Side-chain replacements in a minibinder against an Actinophytocola O-methyltransferase domain-containing protein

Target sequence: MKGTEDNLLTEPALDAPRIVSAYDWGALGDVIDVGGGDGTLLIALLNEYPALRGQVLDLPDVAEWARKRIDAAGLADRGGAIAGDFFDELPAGAEGYLLAYVLRNRDDEDARRILRRCAEAAGEDGAVFVIETVAERGAHRDLPALTALVESAGLVVADVHDAGEVAVLELSNR

Starting binder, 73 residues: EDWEEYWRRRSLARREARAELKRRIRELAARGDPDGIDRYAEEAFEKYPGLSTWTKRLARRMVDEAKGAIAER

Predicted starting complex, target first:
């Protein structure tokens, strides 16, 4: 029985209900869940906010899986998935670009690259949302460190919304 | 395929609407007419149905900044 690695892997599954309730996501209109994986968060958002439309952006095989899950959830009229690499140029025009649990295992250089791509796609009219566990135990970055990282990428923290052990950082260009 | 084209067309239309809102607010600010800016903002929300609440908040912020610039003269 080995107790050391297992004790360090105590991260909970995505806490979609707390994230969904932490911000009025429906106000955004169009979102891209950058690195959105199997679509769990986007599906929860679309179910709660009928005015919201969105896409998962992830690598080809992951995006195909997210598309199937979104279709199976009955959300194909408002939800989808596109293949992309978040180190490359992202589709422009959405009001919100979400990075949920994307930066947590990335070093600062890669995290800044990802943040800059989101900032470029959002432009002056959109916002970037970083959604990360910031609790001390197991977190790669606490809130001050995450704020410093975001600012080093040229973004401004406009607001921070509490979702329990998760923080939702609302970011803008400038 | 159909979804990707729909999204692309929707995204373009929404960006064009936001650009037109910004252009018109700037034009009205150059005329120095703060009441005209307020009337345009209300009319624009009717002209572009489907604008998100987010975009309407952005437009209001631009209106407030433009009126502040007029008042500084």
């Amino acid at each position: 029985m080995k107790g050391t690695e297992d004790n360090l892997l105590t991260e909970p599954a995505l806490d979609a209900p707390r994230i969904v309730s932490a911000y009025d996501w429906g106000a955004l209109g169009d979102v891209i869940d950058v690195g959105g994986g199997d679509g769990t968060l986007l599906i929860a958002l679309l179910n709660e906010y009928p005015a919201l439309r969105g896409q998962v952006l992830d690598l080809p095989d992951v995006a195909e899986w997210a598309r199937k899950r979104i279709d199976a959830a009955g959300l194909a009229d408002r939800g989808g998935a596109i293949a992309g690499d978040f180190f490359d140029e992202l589709p422009a025009g959405a009001e919100g670009y979400l990075l949920a649990y994307v930066l947590r295992n990335r070093d600062d250089e890669d995290a800044r690259r990802i943040l800059r791509r989101c900032a470029e796609a959002a432009g002056e009219d959109g916002a970037v949302f970083v959604i990360e566990t910031v609790a001390e135990r197991g977190a790669h970055r606490d809130l001050p460190a995450l704020t410093a990282l975001v600012e080093s990428a040229g973004l401004v923290v406009a607001d921070v919304h509490d979702a329990g052990e998760v923080a939702v950082l609302e970011l803008s260009n400038r | 395929e159909d979804w990707e084209e729909y999204w692309r067309r929707r995204s373009l239309a929404r960006r064009e609407a936001r650009a037109e809102l910004k252009r018109r607010i700037r034009e009205l600010a150059a005329r120095g007419d703060p009441d005209g800016i307020d009337r345009y903002a209300e009319e624009a929300f009717e002209k572009y149905p489907g604008l998100s609440t987010w975009t309407k908040r952005l437009a209001r912020r631009m209106v407030d900044e433009a009126k502040g610039a007029i008042a500084e003269r």

The site on this Actinophytocola protein combines strands and loops. Helix 1 of the binder runs from a strand surface (target D30 to I32, R53 to Q55, G79 and G80) toward acidic loops (target E95, E124 and D125). The beginning of binder helix 3 sits against target A27 and L28.

All structures and outcomes here come from computation, not experiment. Each round makes replacements in the best design so far, the incumbent, and is compared with it.

Round 1. In comparison to the incumbent, the binder carrying R18->H and R57->W shows a large predicted loss of affinity. Binder R18 in helix 1 forms salt bridges with target E95 and D125 and hydrogen-bonds to the G93 backbone, while binder R57 in helix 3 only grazes target D24 and A27. Histidine is shorter and mostly neutral, and tryptophan adds bulk. The variant cannot be placed reliably, so the cause is unresolved.

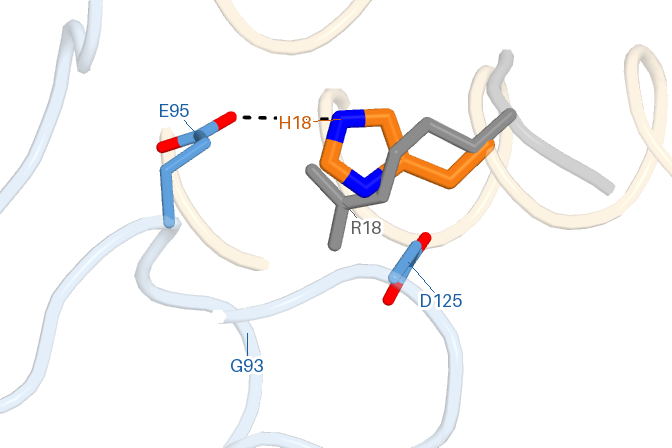
R18->H near target G93, E95 and D125, with the old side chain gray, the new one orange and target residues blue. In every panel, a dashed line is a polar contact in that particular model; the text counts only contacts that most of the models share.

Round 2. With W3->S, R14->Y and R18->T in place, the binder is predicted to underperform the incumbent badly, and its position is uncertain. Binder W3 covers target Q55 and R78 to G80, and binder R14 pairs with target D30 and E95. Giving up a large ring and two positive charges plausibly weakens both ends of the helix 1 contact.

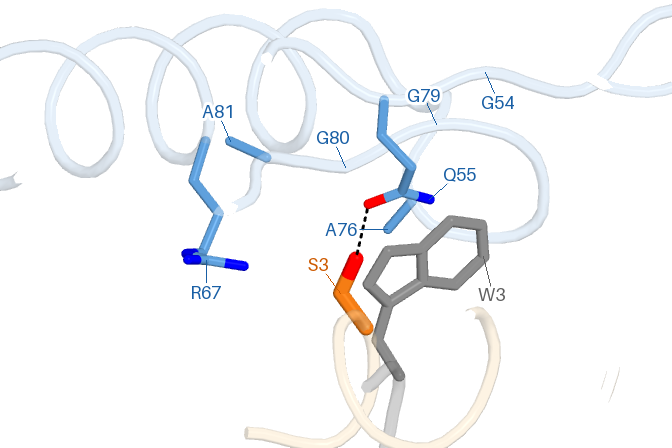
W3->S near target Q55, G79 and G80.

Round 3. Predicted binding under T55->S is impaired. Binder T55 in helix 3 hydrogen-bonds to target E95. Serine keeps the hydroxyl and drops only a methyl group, yet no dependable pose emerges. The contacts do not explain this loss.

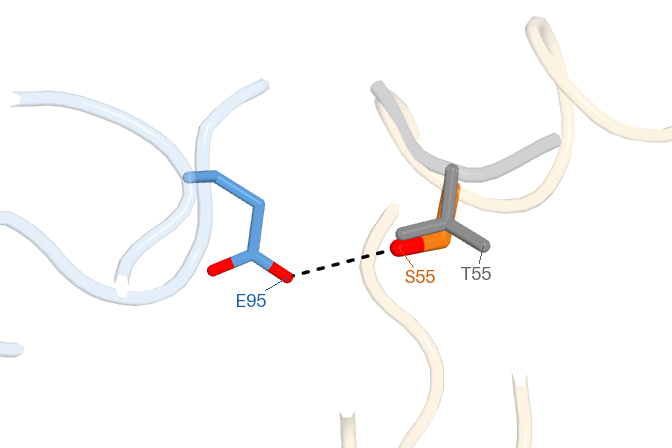
T55->S beside target E95.

Round 4. The combination R14->E, R15->N, R18->K and T55->N is likely a major setback. In the incumbent, these binder positions meet target D30, G93, E95 and D125. The variant has no trustworthy pose. Glutamate at 14 would face target carboxylates, so repulsion is a reasonable suspect, although the four replacements cannot be separated.

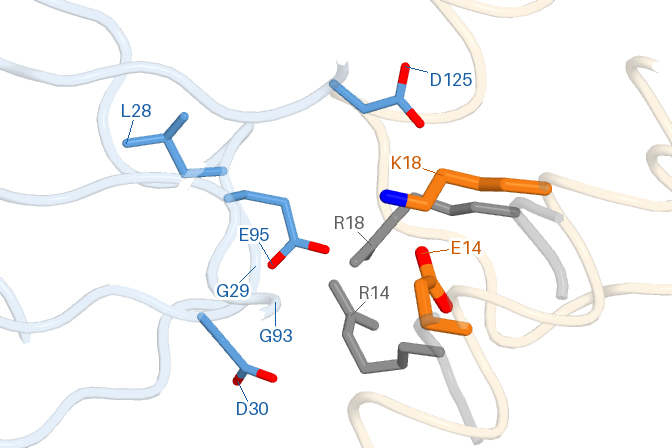
R18->K and R14->E near target D30, E95 and D125.

Round 5. For W3->F with R18->F, the computed verdict is a gain. Binder F3 loses the hydrogen bond to target Q55 but covers the same surface and also reaches target R53. Glycines such as target G79 and G80 leave backbone accessible, which suits a flat ring. Binder F18 gives up the salt bridges and the hydrogen bond but still rests on target D125, while binder R10 picks up a salt bridge to target E95. Arginine at 18 is therefore dispensable in this setting. Both replacements carry forward, with neither individually credited.

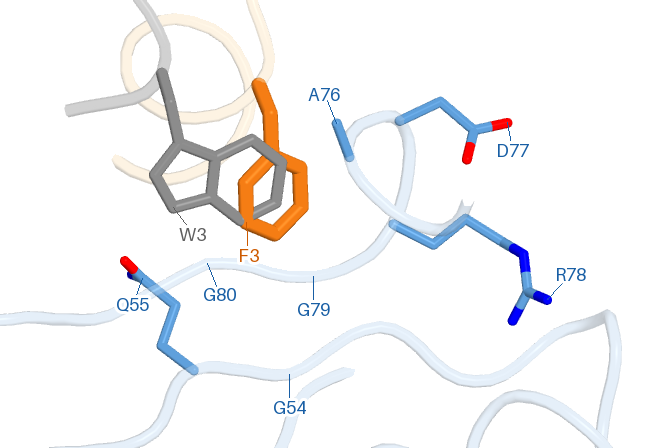
W3->F near target Q55 and R78 to G80.

Round 6. The likely effect of E4->Q is that binding gets stronger. Binder E4 has no lasting contact with the target, whereas Q4 hydrogen-bonds to target Q55. An amide can donate as well as accept, and it removes a negative charge from a binder approaching a largely acidic site. Either may explain the gain, which comes despite a lost salt bridge between binder R26 and target E124. Q4 joins the incumbent.

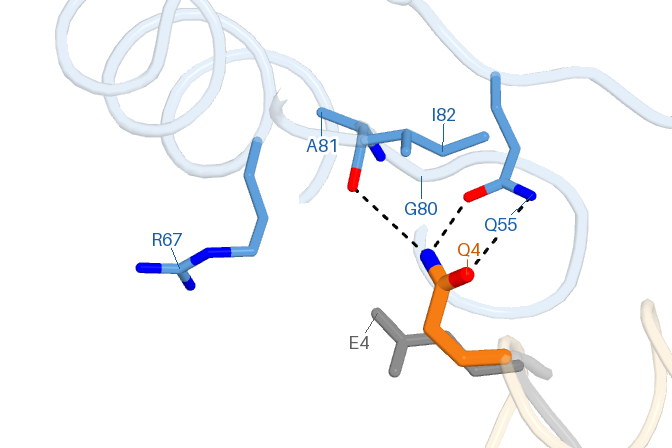
E4->Q near target Q55, R67 and A81.

Round 7. Relative to the incumbent, the binder carrying F3->Q, F18->N, K22->N and T53->L shows a steep drop in predicted affinity. Both phenylalanines become polar, binder K22 can no longer pair with target E124, and the side chain changes at binder T53, whose backbone bonds to target A27. With no reliable pose, lost packing and charge pairing are only possible explanations.

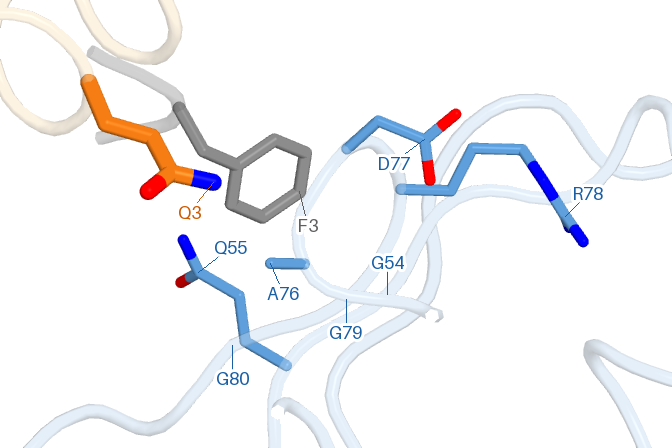
F3->Q near target Q55 and D77 to G80.

Round 8. With F3->D, R15->Y and F18->L in place, the binder appears to underperform the incumbent in the model. Binder D3 leaves the surface that F3 covers, instead meeting target A81 and forming a salt bridge with target R67. Binder Y15 loses the contact R15 makes with target G93, while L18 still touches target D125. The bond from binder Q4 to target Q55 also disappears. The new salt bridge seems poor compensation for the ring and these neighboring contacts.

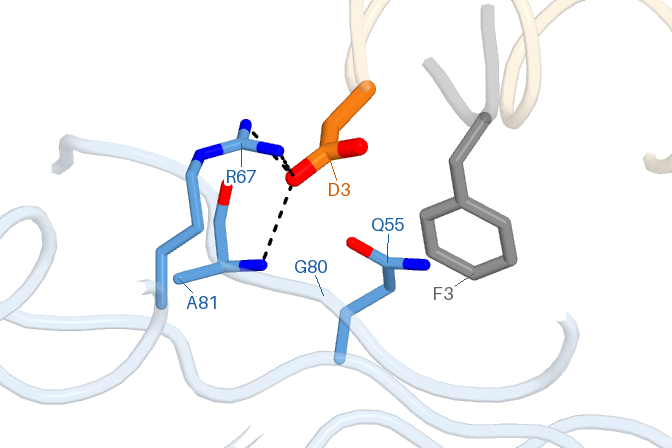
F3->D near target Q55, R67 and A81, with the old binder laid onto the new pose.

Round 9. Predicted binding under W7->F and R57->P is severely impaired, and the binder's placement is unclear. Binder W7 in helix 1 spans target D30 to I32 and R53 to Q55, and phenylalanine offers less surface. Proline lacks a backbone NH and could distort helix 3 near target A27. Either replacement may be responsible.

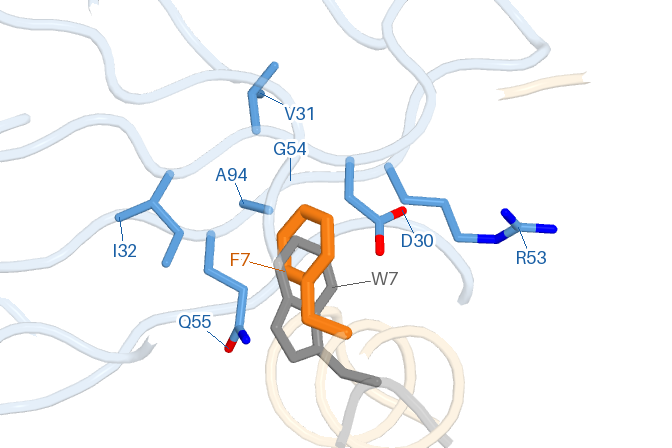
W7->F near target D30 to I32 and R53 to Q55, with the variant laid onto the earlier design's pose.

Round 10. Together, Y6->E, S11->V and T55->S are likely an improvement. Binder Y6 hydrogen-bonds to and lies against target R53, and E6 turns this into a salt bridge. Binder V11 sits on target G93 as serine does, but with a nonpolar surface. Binder S55 retains the hydrogen bond to target E95. Since T55->S alone is unfavorable in round 3, either its companions outweigh it or its effect depends on context. All three carry forward.

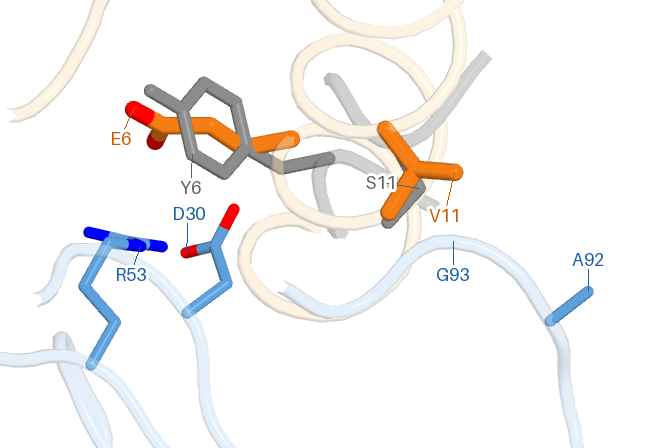
S11->V and Y6->E near target D30, R53, A92 and G93.

Round 11. For F3->Y with R14->M, the computed verdict is a loss. Binder Y3 keeps most of the ring packing and adds hydrogen bonds to the backbone of target G54 and R78. Binder M14, however, holds no stable contact, whereas R14 pairs with target E95 and bonds to the backbone of target G93 and D125. Losing that network is the likelier cause, although binder Q4 and W7 also shift their contacts.

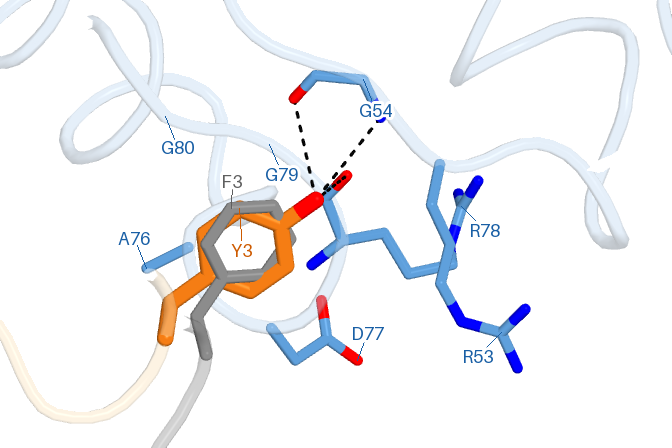
F3->Y near target G54 and R78 to G80.

Round 12. The likely effect of W7->R and R14->D is that binding gets much weaker. No credible pose is found. In the incumbent's arrangement, binder R7 would bring positive charge near target R53, and binder D14 would bring negative charge near target E95 and D125. The result fits a preference for arginine at 14 without isolating it.

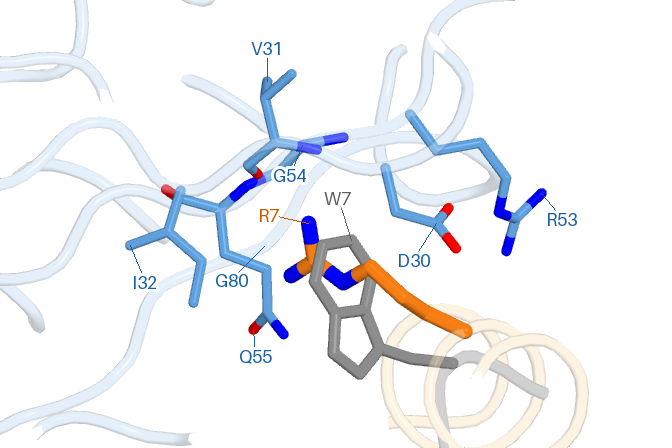
W7->R near target D30, I32 and R53, with the variant laid onto the earlier design's pose.

Round 13. In comparison to the incumbent, the binder carrying W7->M shows essentially no change in predicted affinity. Binder M7 touches only target D30 and R53, a smaller footprint than tryptophan's, and binder R10 loses its salt bridge to target D30. The contacts alone would suggest a loss, so a flexible nonpolar side chain apparently suffices here. The incumbent keeps W7.

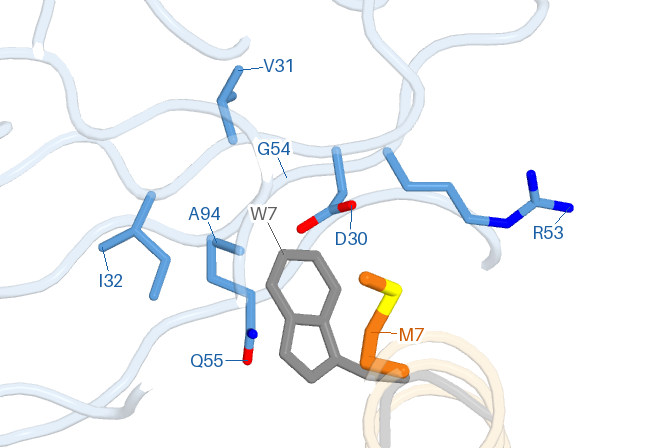
W7->M near target D30, I32 and R53.

Round 14. With K22->R, W54->G and L58->T in place, the binder is predicted to fall far behind the incumbent. Binder R22 preserves the salt bridges to target E124 and D125. Binder W54 lies among target A27, L28, E95 and D125 to A127 and hydrogen-bonds to target E170; glycine retains only the backbone bond to target A27. Binder T58 loses leucine's contact with target D125, and binder T53 loses its own backbone bond to target A27. The damage probably centers on helix 3.

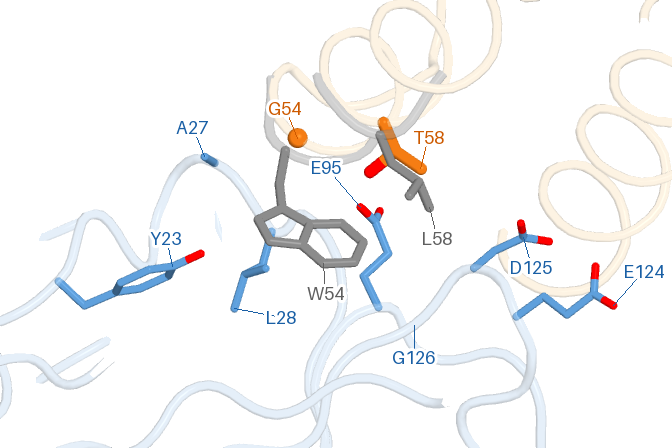
W54->G and L58->T near target A27, L28, E95 and D125.

Round 15. Predicted binding under L21->M, K22->R, E65->K and E72->A is improved. Only binder position 22 touches the target: arginine keeps lysine's salt bridges to target E124 and D125 and adds packing against E124. Replacing the two glutamates also makes the binder more positive, which may suit the acidic site at a distance. No contribution is isolated, and all four replacements enter the incumbent.

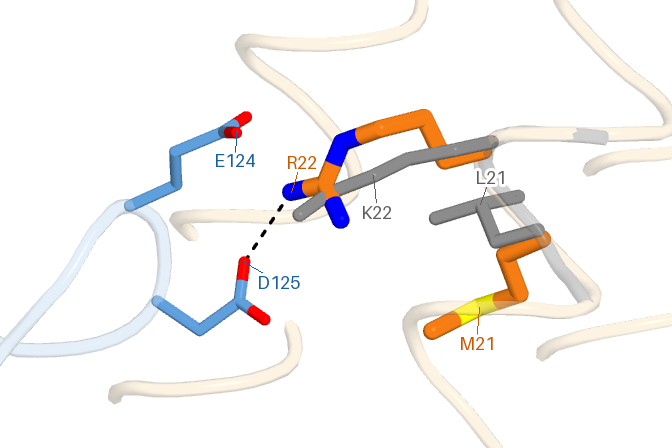
K22->R and L21->M, shown with target E124 and D125.

Round 16. The set K56->S, R57->A and L58->T is likely a serious setback. Binder S56, unlike lysine, brushes target A27, and binder A57 forms a backbone bond to it, while the bond from binder T53 is lost. Binder T58 still touches target D125 and adds a hydrogen bond to target E95, but binder R14 loses its packing and backbone bond at D125. Helix 3 seems to seat differently. L58->T and the lost T53 bond recur from round 14, which is suggestive but not proof.

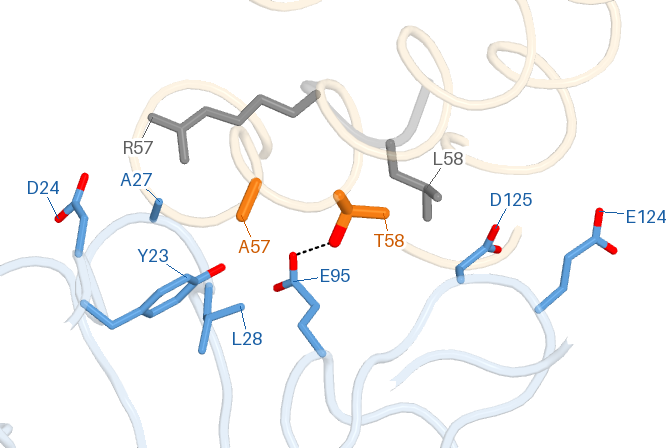
L58->T and R57->A near target A27, E95 and D125.

Round 17. For R31->A with R57->A, the computed verdict is neutral, and the incumbent stands. Neither arginine nor alanine at binder position 31 engages the target, and A57 gives up only a glancing contact with target D24 and A27. This suggests that R57->A alone does not account for the loss in round 16.

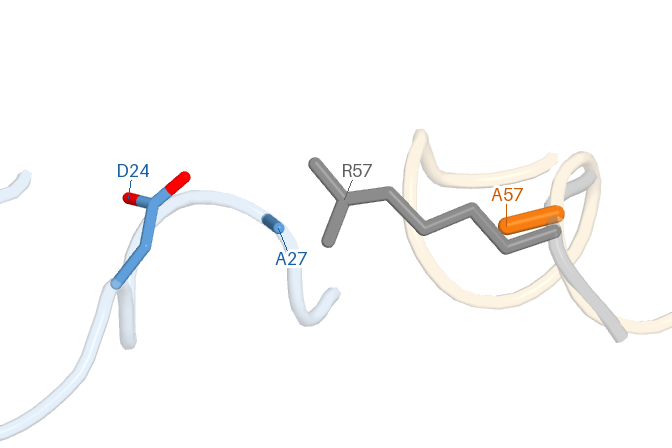
R57->A near target D24 and A27.

The best design is the incumbent from round 15, carrying W3->F, E4->Q, Y6->E, S11->V, R18->F, L21->M, K22->R, T55->S, E65->K and E72->A. It is predicted to bind far better than the start, with a confidently modelled interface.

Final sequence: EDFQEEWRRRVLARREAFAEMRRRIRELAARGDPDGIDRYAEEAFEKYPGLSTWSKRLARRMVDKAKGAIAAR

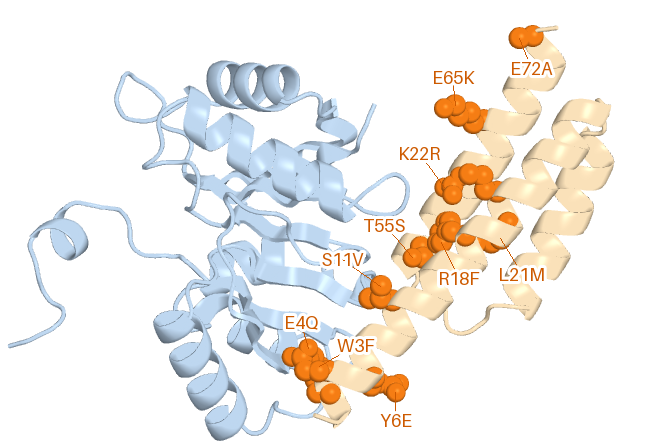
The whole final complex, with the target pale blue, the binder pale orange and side chains that differ from the start as orange spheres.

What does this target want? On its strand surface, the predictions favor a flat ring at binder position 3 over target Q55 and D77 to G80, glutamine at 4 to bond with target Q55, and a large nonpolar side chain at 7, where tryptophan and methionine perform alike. Binder R10 pairs with target D30, and V11 rests on target G93. Glutamate at 6 belongs to a favorable round, but its salt bridge is not a steady feature of the final model.

At the acidic loops, the predictions favor arginine at binder 14 for target E95 and the D125 backbone, and a positive side chain at 22 for target E124 and D125. Between them, phenylalanine serves at 18. In and just before helix 3, they favor keeping binder W54 and L58 for packing, hydroxyls at 52 and 55 for target E95, and the backbone bonds from binder 53 and 54 to target A27.

The predictions disfavor variants with small or polar side chains at binder 3, acids at 14, glycine at 54, threonine at 58, or tryptophan or proline at 57. These warnings all come from combined replacements, so each is less certain than the single-replacement evidence for Q4.